# Sequence edits in an antibody Fv directed at an AsnC/Lrp domain protein

The target is a transcription regulator AsnC/Lrp ligand binding domain-containing protein from Nitrososphaerota.

Target sequence: MGWKLPYVMINCEMGSESSVIDKLKPIECVKEVTGVFGNYDVLVKIQSAKVDEIKHTITTRIRSLDKIRCTTTLICSN

Starting Fv, with heavy (HC) and light (LC) chains each numbered sequentially: VH: QVQLQESGPGLVKPSETLSLTCTVSGFSVTSKDLHWVRQAPGKGLEWLGVIEKYGRKNYNTPFTSRLTISVDTSKNQFSLKLSSVTAADTAVYYCARRKGSPLDHWGQGTLVTVSS VL: EIVLTQSPDFQSVTPKEKVTITCRASQSVVFDLHWYQQKPDQSPKLLIKHADELVSGIPSRFSGSGSGTDFTLTINSLEAEDAATYYCQQSNSKSLTFGQGTKLEIK

All structures and binding outcomes described here are computed predictions rather than measurements.

Step 1. LC H50Y replaces a CDR-L2 histidine that rests against target K55 and T59 and forms a backbone hydrogen bond to K55. The resulting complex is predicted to be far looser than that of the starting design, which remains the current lead. The variant cannot be placed reliably on the target. Tyrosine may be too large for this site, or may lack the polar geometry that histidine offers.

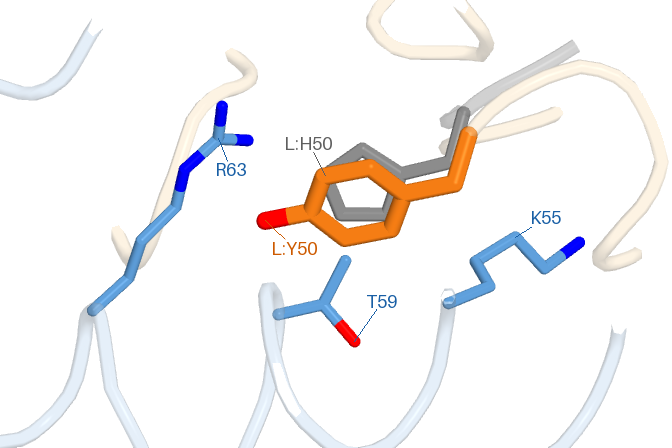
LC H50Y with target K55, T59 and R63, showing the old side chain in gray, the new one in orange and target residues in blue. Only one of the repeated predictions is pictured each time, with dashes for its possible hydrogen bonds; the description keeps to bonds found in a majority of the models.

Step 2. LC N92Q lengthens a CDR-L3 amide side chain that hydrogen bonds to the backbone of target T73. In terms of predicted binding, the edit makes the Fv superior to the current lead, and it is carried forward. Glutamine keeps the same bond, while LC K94 now sits near the like charge of target R69. The contacts do not explain the gain, although an extra methylene may let the amide reach the backbone with less strain.

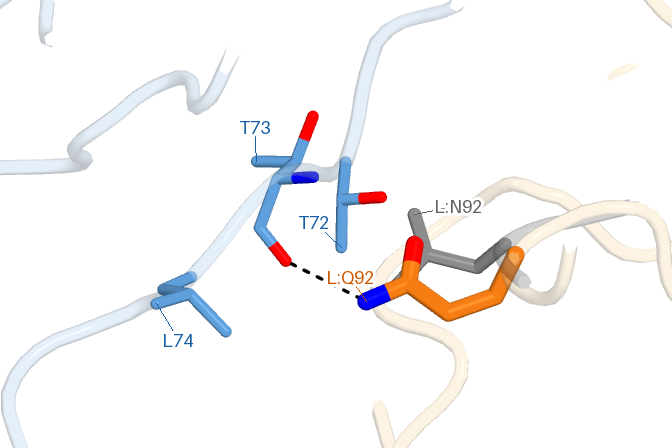
LC N92Q with target T72, T73 and L74.

Step 3. HC S31R, HC S101N and LC V30I are made together. HC S31 has no persistent contact, HC S101 grazes target R63, and LC V30 lies against target W3, T73 and I75. Introducing these edits sharply decreases the computed affinity, and the set is dropped. No dependable binding geometry emerges, and the loss cannot be assigned to any one edit.

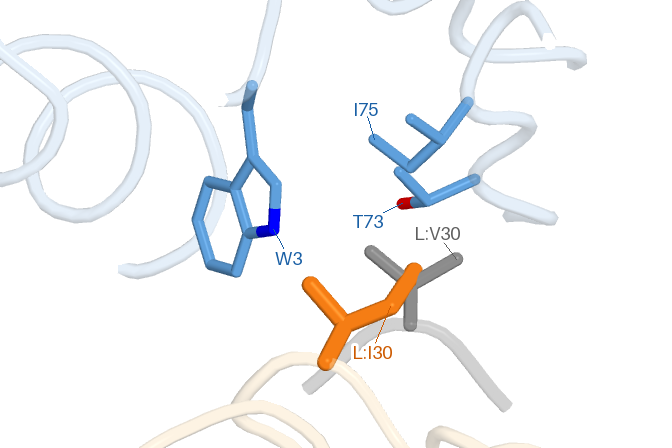
LC V30I with target W3, T73 and I75.

Step 4. HC K32Y exchanges a CDR-H1 lysine, which makes no lasting contact with the target, for an aromatic residue. If this edit goes ahead, the current lead is expected to be much the better binder, so lysine stays. The variant has no well-defined position on the target, and the contacts offer no explanation. The charge or flexibility of lysine may matter to the loop in a way this structure does not show.

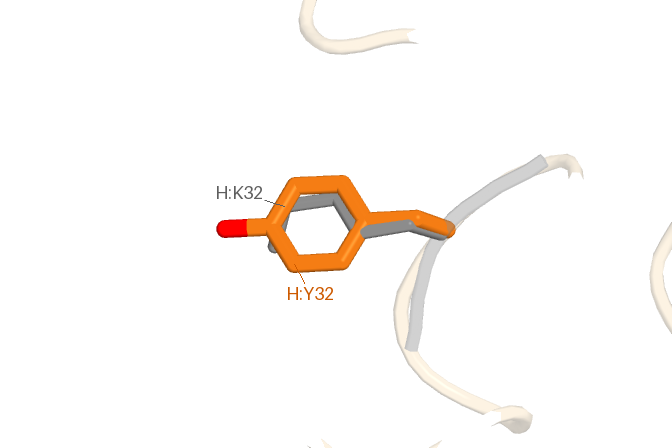
HC K32Y superimposed on the earlier design's pose, with no target residue near enough to draw.

Step 5. HC G100Q adds a side chain at a CDR-H3 glycine that does not consistently touch the target. The variant's affinity is estimated to be close to that of the current lead, and the edit is not retained. Glutamine only brushes target T59, R63 and S64, which suggests that it finds room but no useful partner.

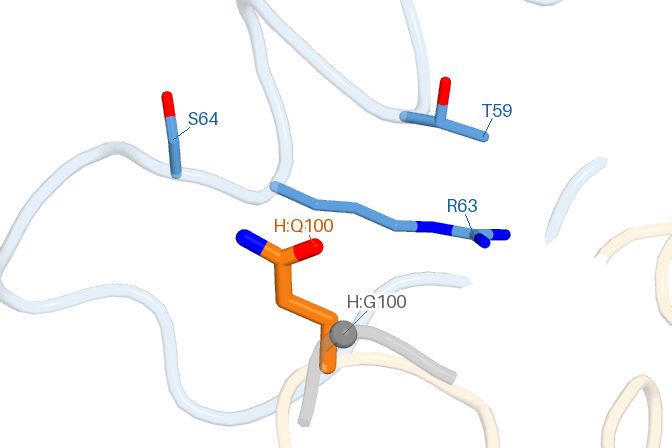
HC G100Q with target T59, R63 and S64.

Step 6. LC Q92L substitutes a hydrocarbon side chain for the amide bonded to the backbone of target T73. The modelled complex is likely far looser than with the current lead, so glutamine is kept. No reliable arrangement of the complex is found. A leucine side chain cannot hydrogen bond, and it would probably cover a polar backbone group while leaving it unsatisfied.

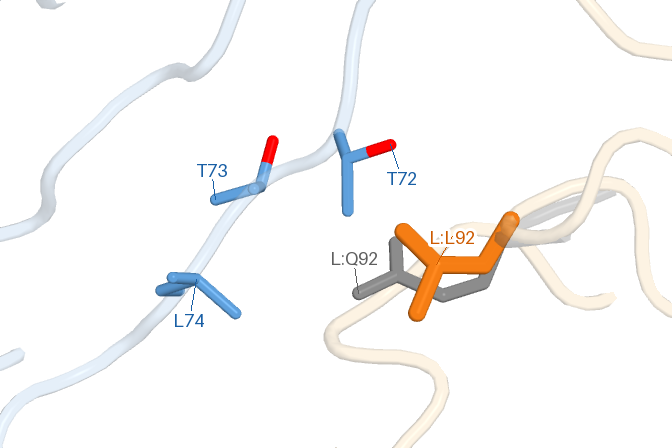
LC Q92L superimposed on the earlier design's pose, with target T72, T73 and L74.

Step 7. HC Y54T shortens a CDR-H2 residue that lies against target E13 and K67 and hydrogen bonds to D66 and the K67 backbone. As a binder, the variant is predicted to be inferior to the current lead, and it is set aside. Threonine makes no stable contact, the Fv shifts, and LC K94 loses its packing against target C70. The smaller residue presumably cannot span the distance covered by the tyrosine ring and hydroxyl.

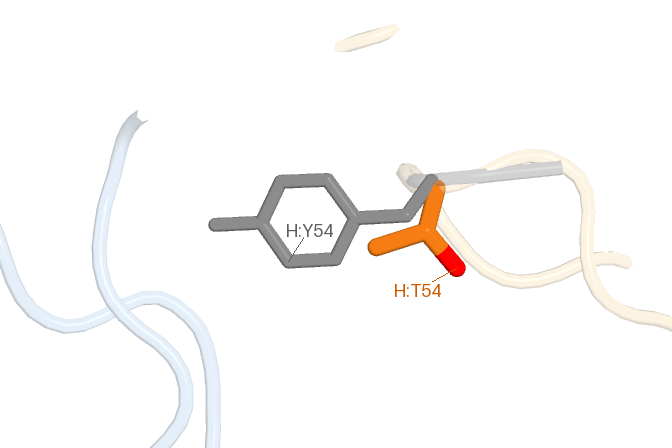
HC Y54T, with the earlier binder superimposed on the new pose and no target residue near enough to draw.

Step 8. HC T30I, HC K32Y and HC S101N are combined. Neither HC T30 nor HC K32 holds a steady contact, and HC S101 only skims target R63. Introducing the combination greatly reduces the predicted affinity, leaving the current lead in place. The binding mode is uncertain. HC K32Y has a similar effect alone in step 4 and could account for the loss, so little can be concluded about its companions.

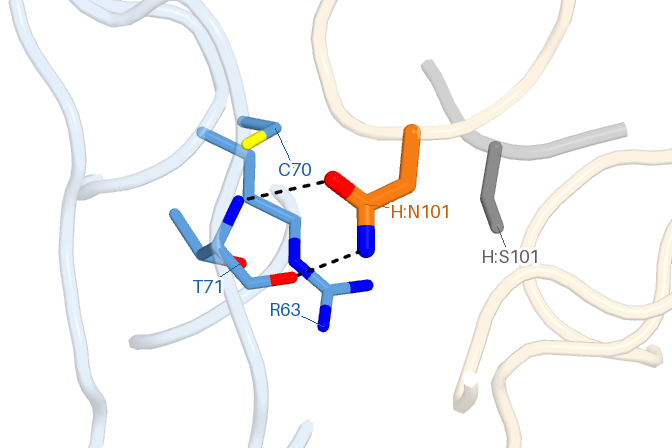
HC S101N with target R63, C70 and T71.

Step 9. HC R56E reverses the charge of a CDR-H2 arginine that leans on target R69, itself positive. With this edit, the current lead is expected to be roughly matched as a binder, and arginine is retained. Glutamate still lies against target R69 but forms no salt bridge. HC Y54 gains packing on that arginine, and LC K94 is no longer close to it. Relieving the repulsion apparently brings little, perhaps because solvent already screens these charges.

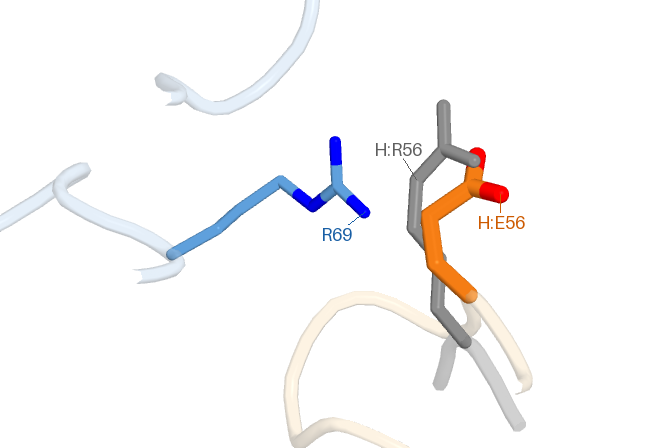
HC R56E with target R69.

Step 10. LC Q92H puts an imidazole in place of the amide that bonds to the backbone of target T73. The variant's affinity is estimated to be far lower than that of the current lead, and the edit is discarded. Its contacts cannot be assigned with confidence. Histidine can form hydrogen bonds, so polarity alone seems insufficient. Taken with asparagine and leucine, the result suggests that the site favors an amide, preferably on the longer, more flexible side chain.

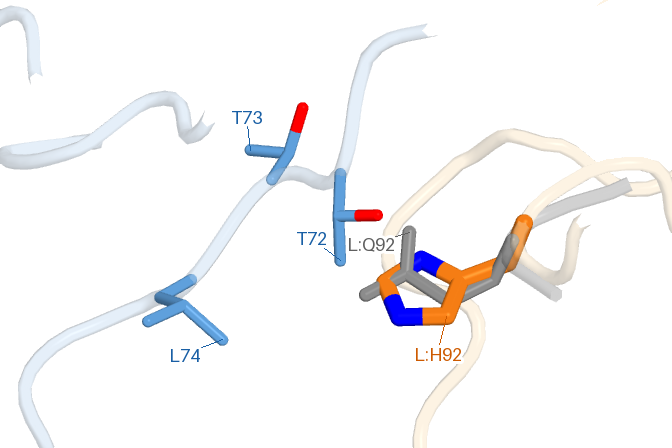
LC Q92H with target T72, T73 and L74.

Step 11. HC K32Y, HC G100Q and LC V30I are introduced at once. Of the original residues, only LC V30 steadily touches the target, at W3, T73 and I75. The complex bearing these edits is predicted to be much looser than with the current lead, and the set is not adopted. The Fv finds no trustworthy placement, as with the earlier variants containing HC K32Y, which is again a plausible cause.

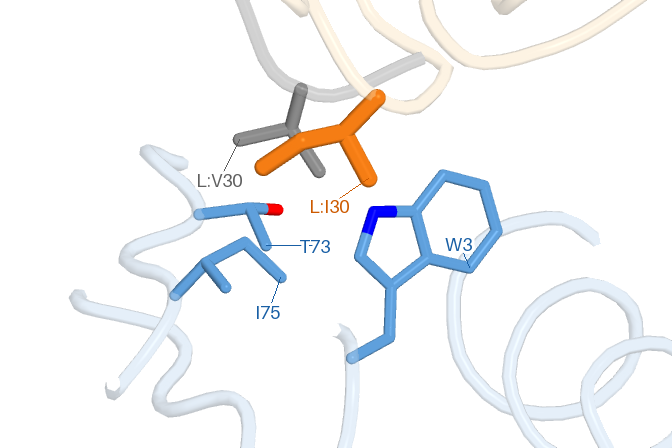
LC V30I beside target W3, T73 and I75.

Step 12. HC G100Q, HC S101N and LC V30I are applied together. HC G100 has no regular partner, HC S101 lightly touches target R63, and LC V30 covers target W3, T73 and I75. In terms of computed binding, the variant is about on par with the current lead, which is kept.

The Fv nevertheless moves. HC Q100 packs against target R63, S64 and I68, hydrogen bonds to the backbones of R63 and L65, and pairs its own backbone with that of R69. HC N101 bonds to the backbone of target T71, while LC I30 touches target T73 and I75 but not W3. HC T30 and S31 gain backbone hydrogen bonds to target R69, and HC S31 meets target E13. In exchange, HC E52 loses its salt bridge to target R69, and HC Y54 leaves target E13 and D66. Gains and losses appear to cancel.

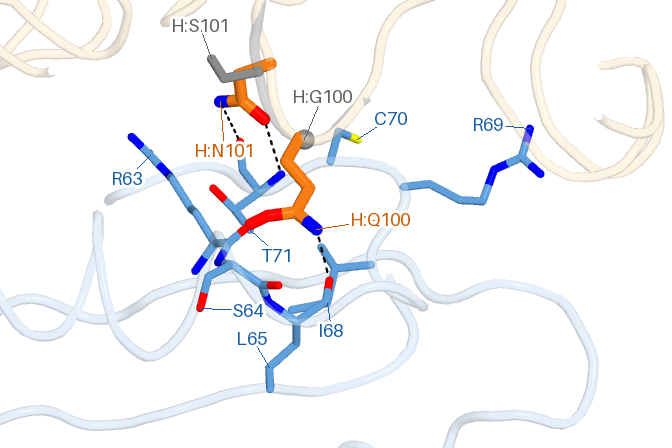
HC G100Q and HC S101N, with the earlier binder superimposed on the new pose, beside target R63, S64, L65, I68, R69, C70 and T71.

Step 13. HC K32F places a nonpolar ring at the CDR-H1 lysine, which has no sustained target contact in the current lead. Introducing it lowers the predicted affinity by a wide margin, and lysine is again kept. No credible binding geometry results. Because phenylalanine behaves like tyrosine, the cause is probably the ring's bulk or the lost charge rather than the tyrosine hydroxyl.

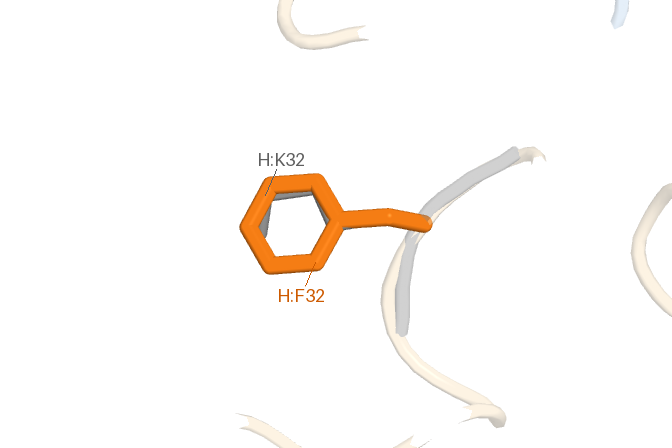
HC K32F superimposed on the earlier design's pose, with no target residue near enough to draw.

Step 14. LC V30I, now alone, adds a carbon to the CDR-L1 residue that sits on target W3, T73 and I75. With this edit in place, the current lead is expected to be outperformed, and the variant succeeds it. Isoleucine keeps the same partners, but the Fv shifts. As in step 12, HC T30 and S31 gain backbone hydrogen bonds to target R69, and HC S31 packs against target E13. HC E52 gives up its salt bridge to target R69, and HC Y54 its contacts with target E13 and D66. The larger side chain may fill the mostly hydrophobic patch better and tilt CDR-H1 toward the target. The result also implies that accompanying edits mask its benefit in steps 3, 11 and 12.

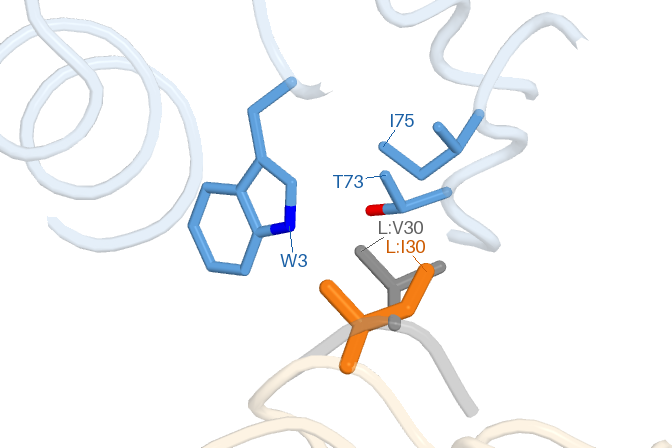
LC V30I with target W3, T73 and I75.

Step 15. HC S31R alters a serine that now lies against target E13 and forms a backbone hydrogen bond to target R69. The variant's affinity is estimated to be similar to that of the current lead, so serine remains. Arginine preserves those contacts and adds salt bridges to target E13 and D66, while HC K32 gains a hydrogen bond to the backbone of target I68. However, arginine also approaches the positive target K67. That repulsion, with the cost of desolvating and ordering a long side chain, may offset the new bridges.

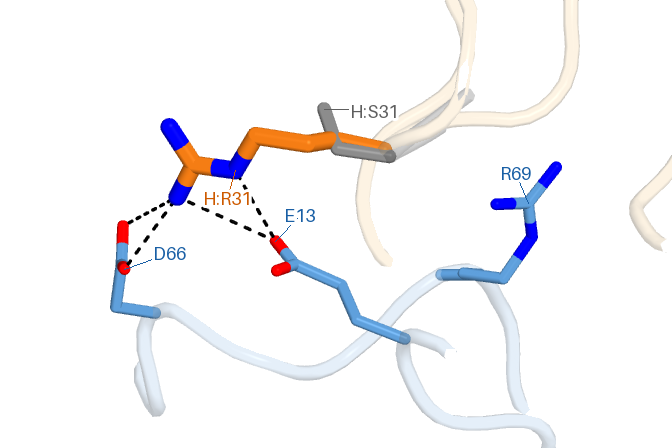
HC S31R with target E13, D66 and R69.

Step 16. HC K32N, HC K99R and HC G100Q are made together. In the shifted complex, HC K32 forms a salt bridge with target E13, bonds to the D66 backbone and makes a backbone hydrogen bond to R69. HC K99 skirts target R63 to D66, I68 and R69, and HC G100 pairs backbone to backbone with target R69 and T71. The edited complex is predicted to be far looser than with the current lead, and the set is dropped. Its geometry is unresolved, and no edit is isolated. Asparagine cannot keep the salt bridge, and glutamine, though tolerated in steps 5 and 12, might disturb the close backbone pairing that glycine now makes.

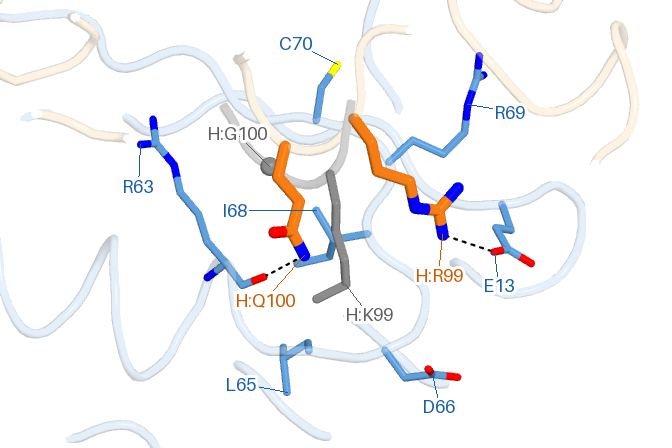
HC G100Q and HC K99R with target E13, R63, L65, D66, I68, R69 and C70.

Step 17. HC T30I, HC R98M and HC S101N are combined. HC T30 makes a backbone hydrogen bond to target R69, while in CDR-H3, HC R98 rests on target C70 and HC S101 on target R63. In terms of predicted binding, the variant is superior to the current lead, and all three edits are adopted. HC I30 retains the backbone bond, and HC M98 only grazes target R69 and C70. HC N101 packs against target R63 and C70 and hydrogen bonds to R63 and the T71 backbone, a bond to which HC G100 loses. HC D33 gains packing on target R69, and LC K94 on target Y40. The new amide contacts may help, as may removing a positive charge near target R69, but the contributions cannot be separated.

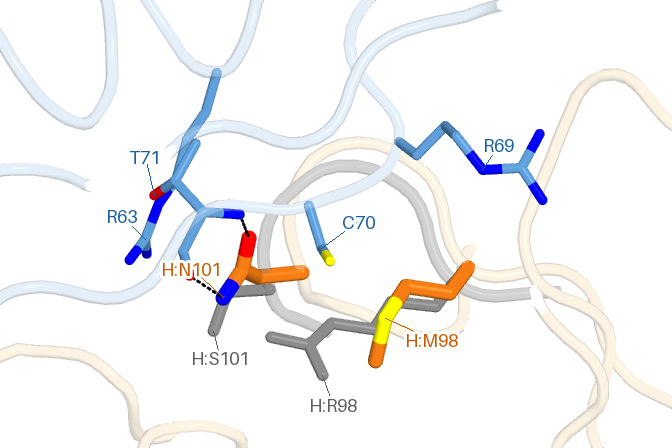
HC S101N and HC R98M with target R63, R69, C70 and T71.

The best design overall carries HC T30I, R98M and S101N with LC V30I and N92Q. It is predicted to bind far better than the starting Fv, and its interface is modelled with confidence.

Final sequence: VH: QVQLQESGPGLVKPSETLSLTCTVSGFSVISKDLHWVRQAPGKGLEWLGVIEKYGRKNYNTPFTSRLTISVDTSKNQFSLKLSSVTAADTAVYYCARMKGNPLDHWGQGTLVTVSS VL: EIVLTQSPDFQSVTPKEKVTITCRASQSVIFDLHWYQQKPDQSPKLLIKHADELVSGIPSRFSGSGSGTDFTLTINSLEAEDAATYYCQQSQSKSLTFGQGTKLEIK

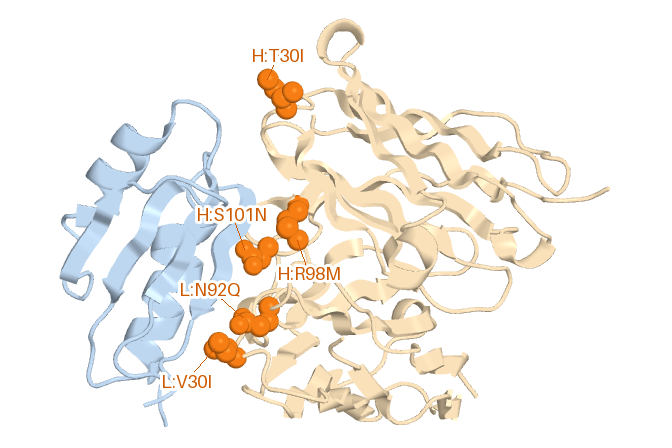
The whole final complex, with the target in pale blue, the binder in pale orange and side chains that differ from the start as orange spheres.

On the light chain, the predictions favor isoleucine over valine at LC 30, against target W3, T73 and I75, and glutamine at LC 92, whose amide reaches the target T73 backbone. Each preference is supported by a single edit. Around them, the ring of LC F31 covers target W3 and K55, and the acidic LC D32 and D52 pair with target R63 and K55, respectively. Histidine suits LC 50, beside target K55, T59 and R63.

On the heavy chain, the favored arrangement surrounds target R69 with backbone hydrogen bonds from HC 30 to 32 and HC G100, and with a salt bridge from HC D33. Lysines meet the neighboring acids, HC K32 pairing with target E13 and HC K53 with target E17 and D41, while HC Y54 lies on target M14. Isoleucine at HC 30, methionine at HC 98 and asparagine at HC 101 are favored as a group, with the asparagine linking target R63 and T71.

The predictions disfavor aromatic residues at HC 32, tyrosine at LC 50, leucine or histidine at LC 92 and, at least in the earlier orientation, threonine at HC 54. They show no clear benefit from arginine at HC 31 or glutamate at HC 56, so better apparent charge pairing is not by itself enough to raise the predicted affinity for this target.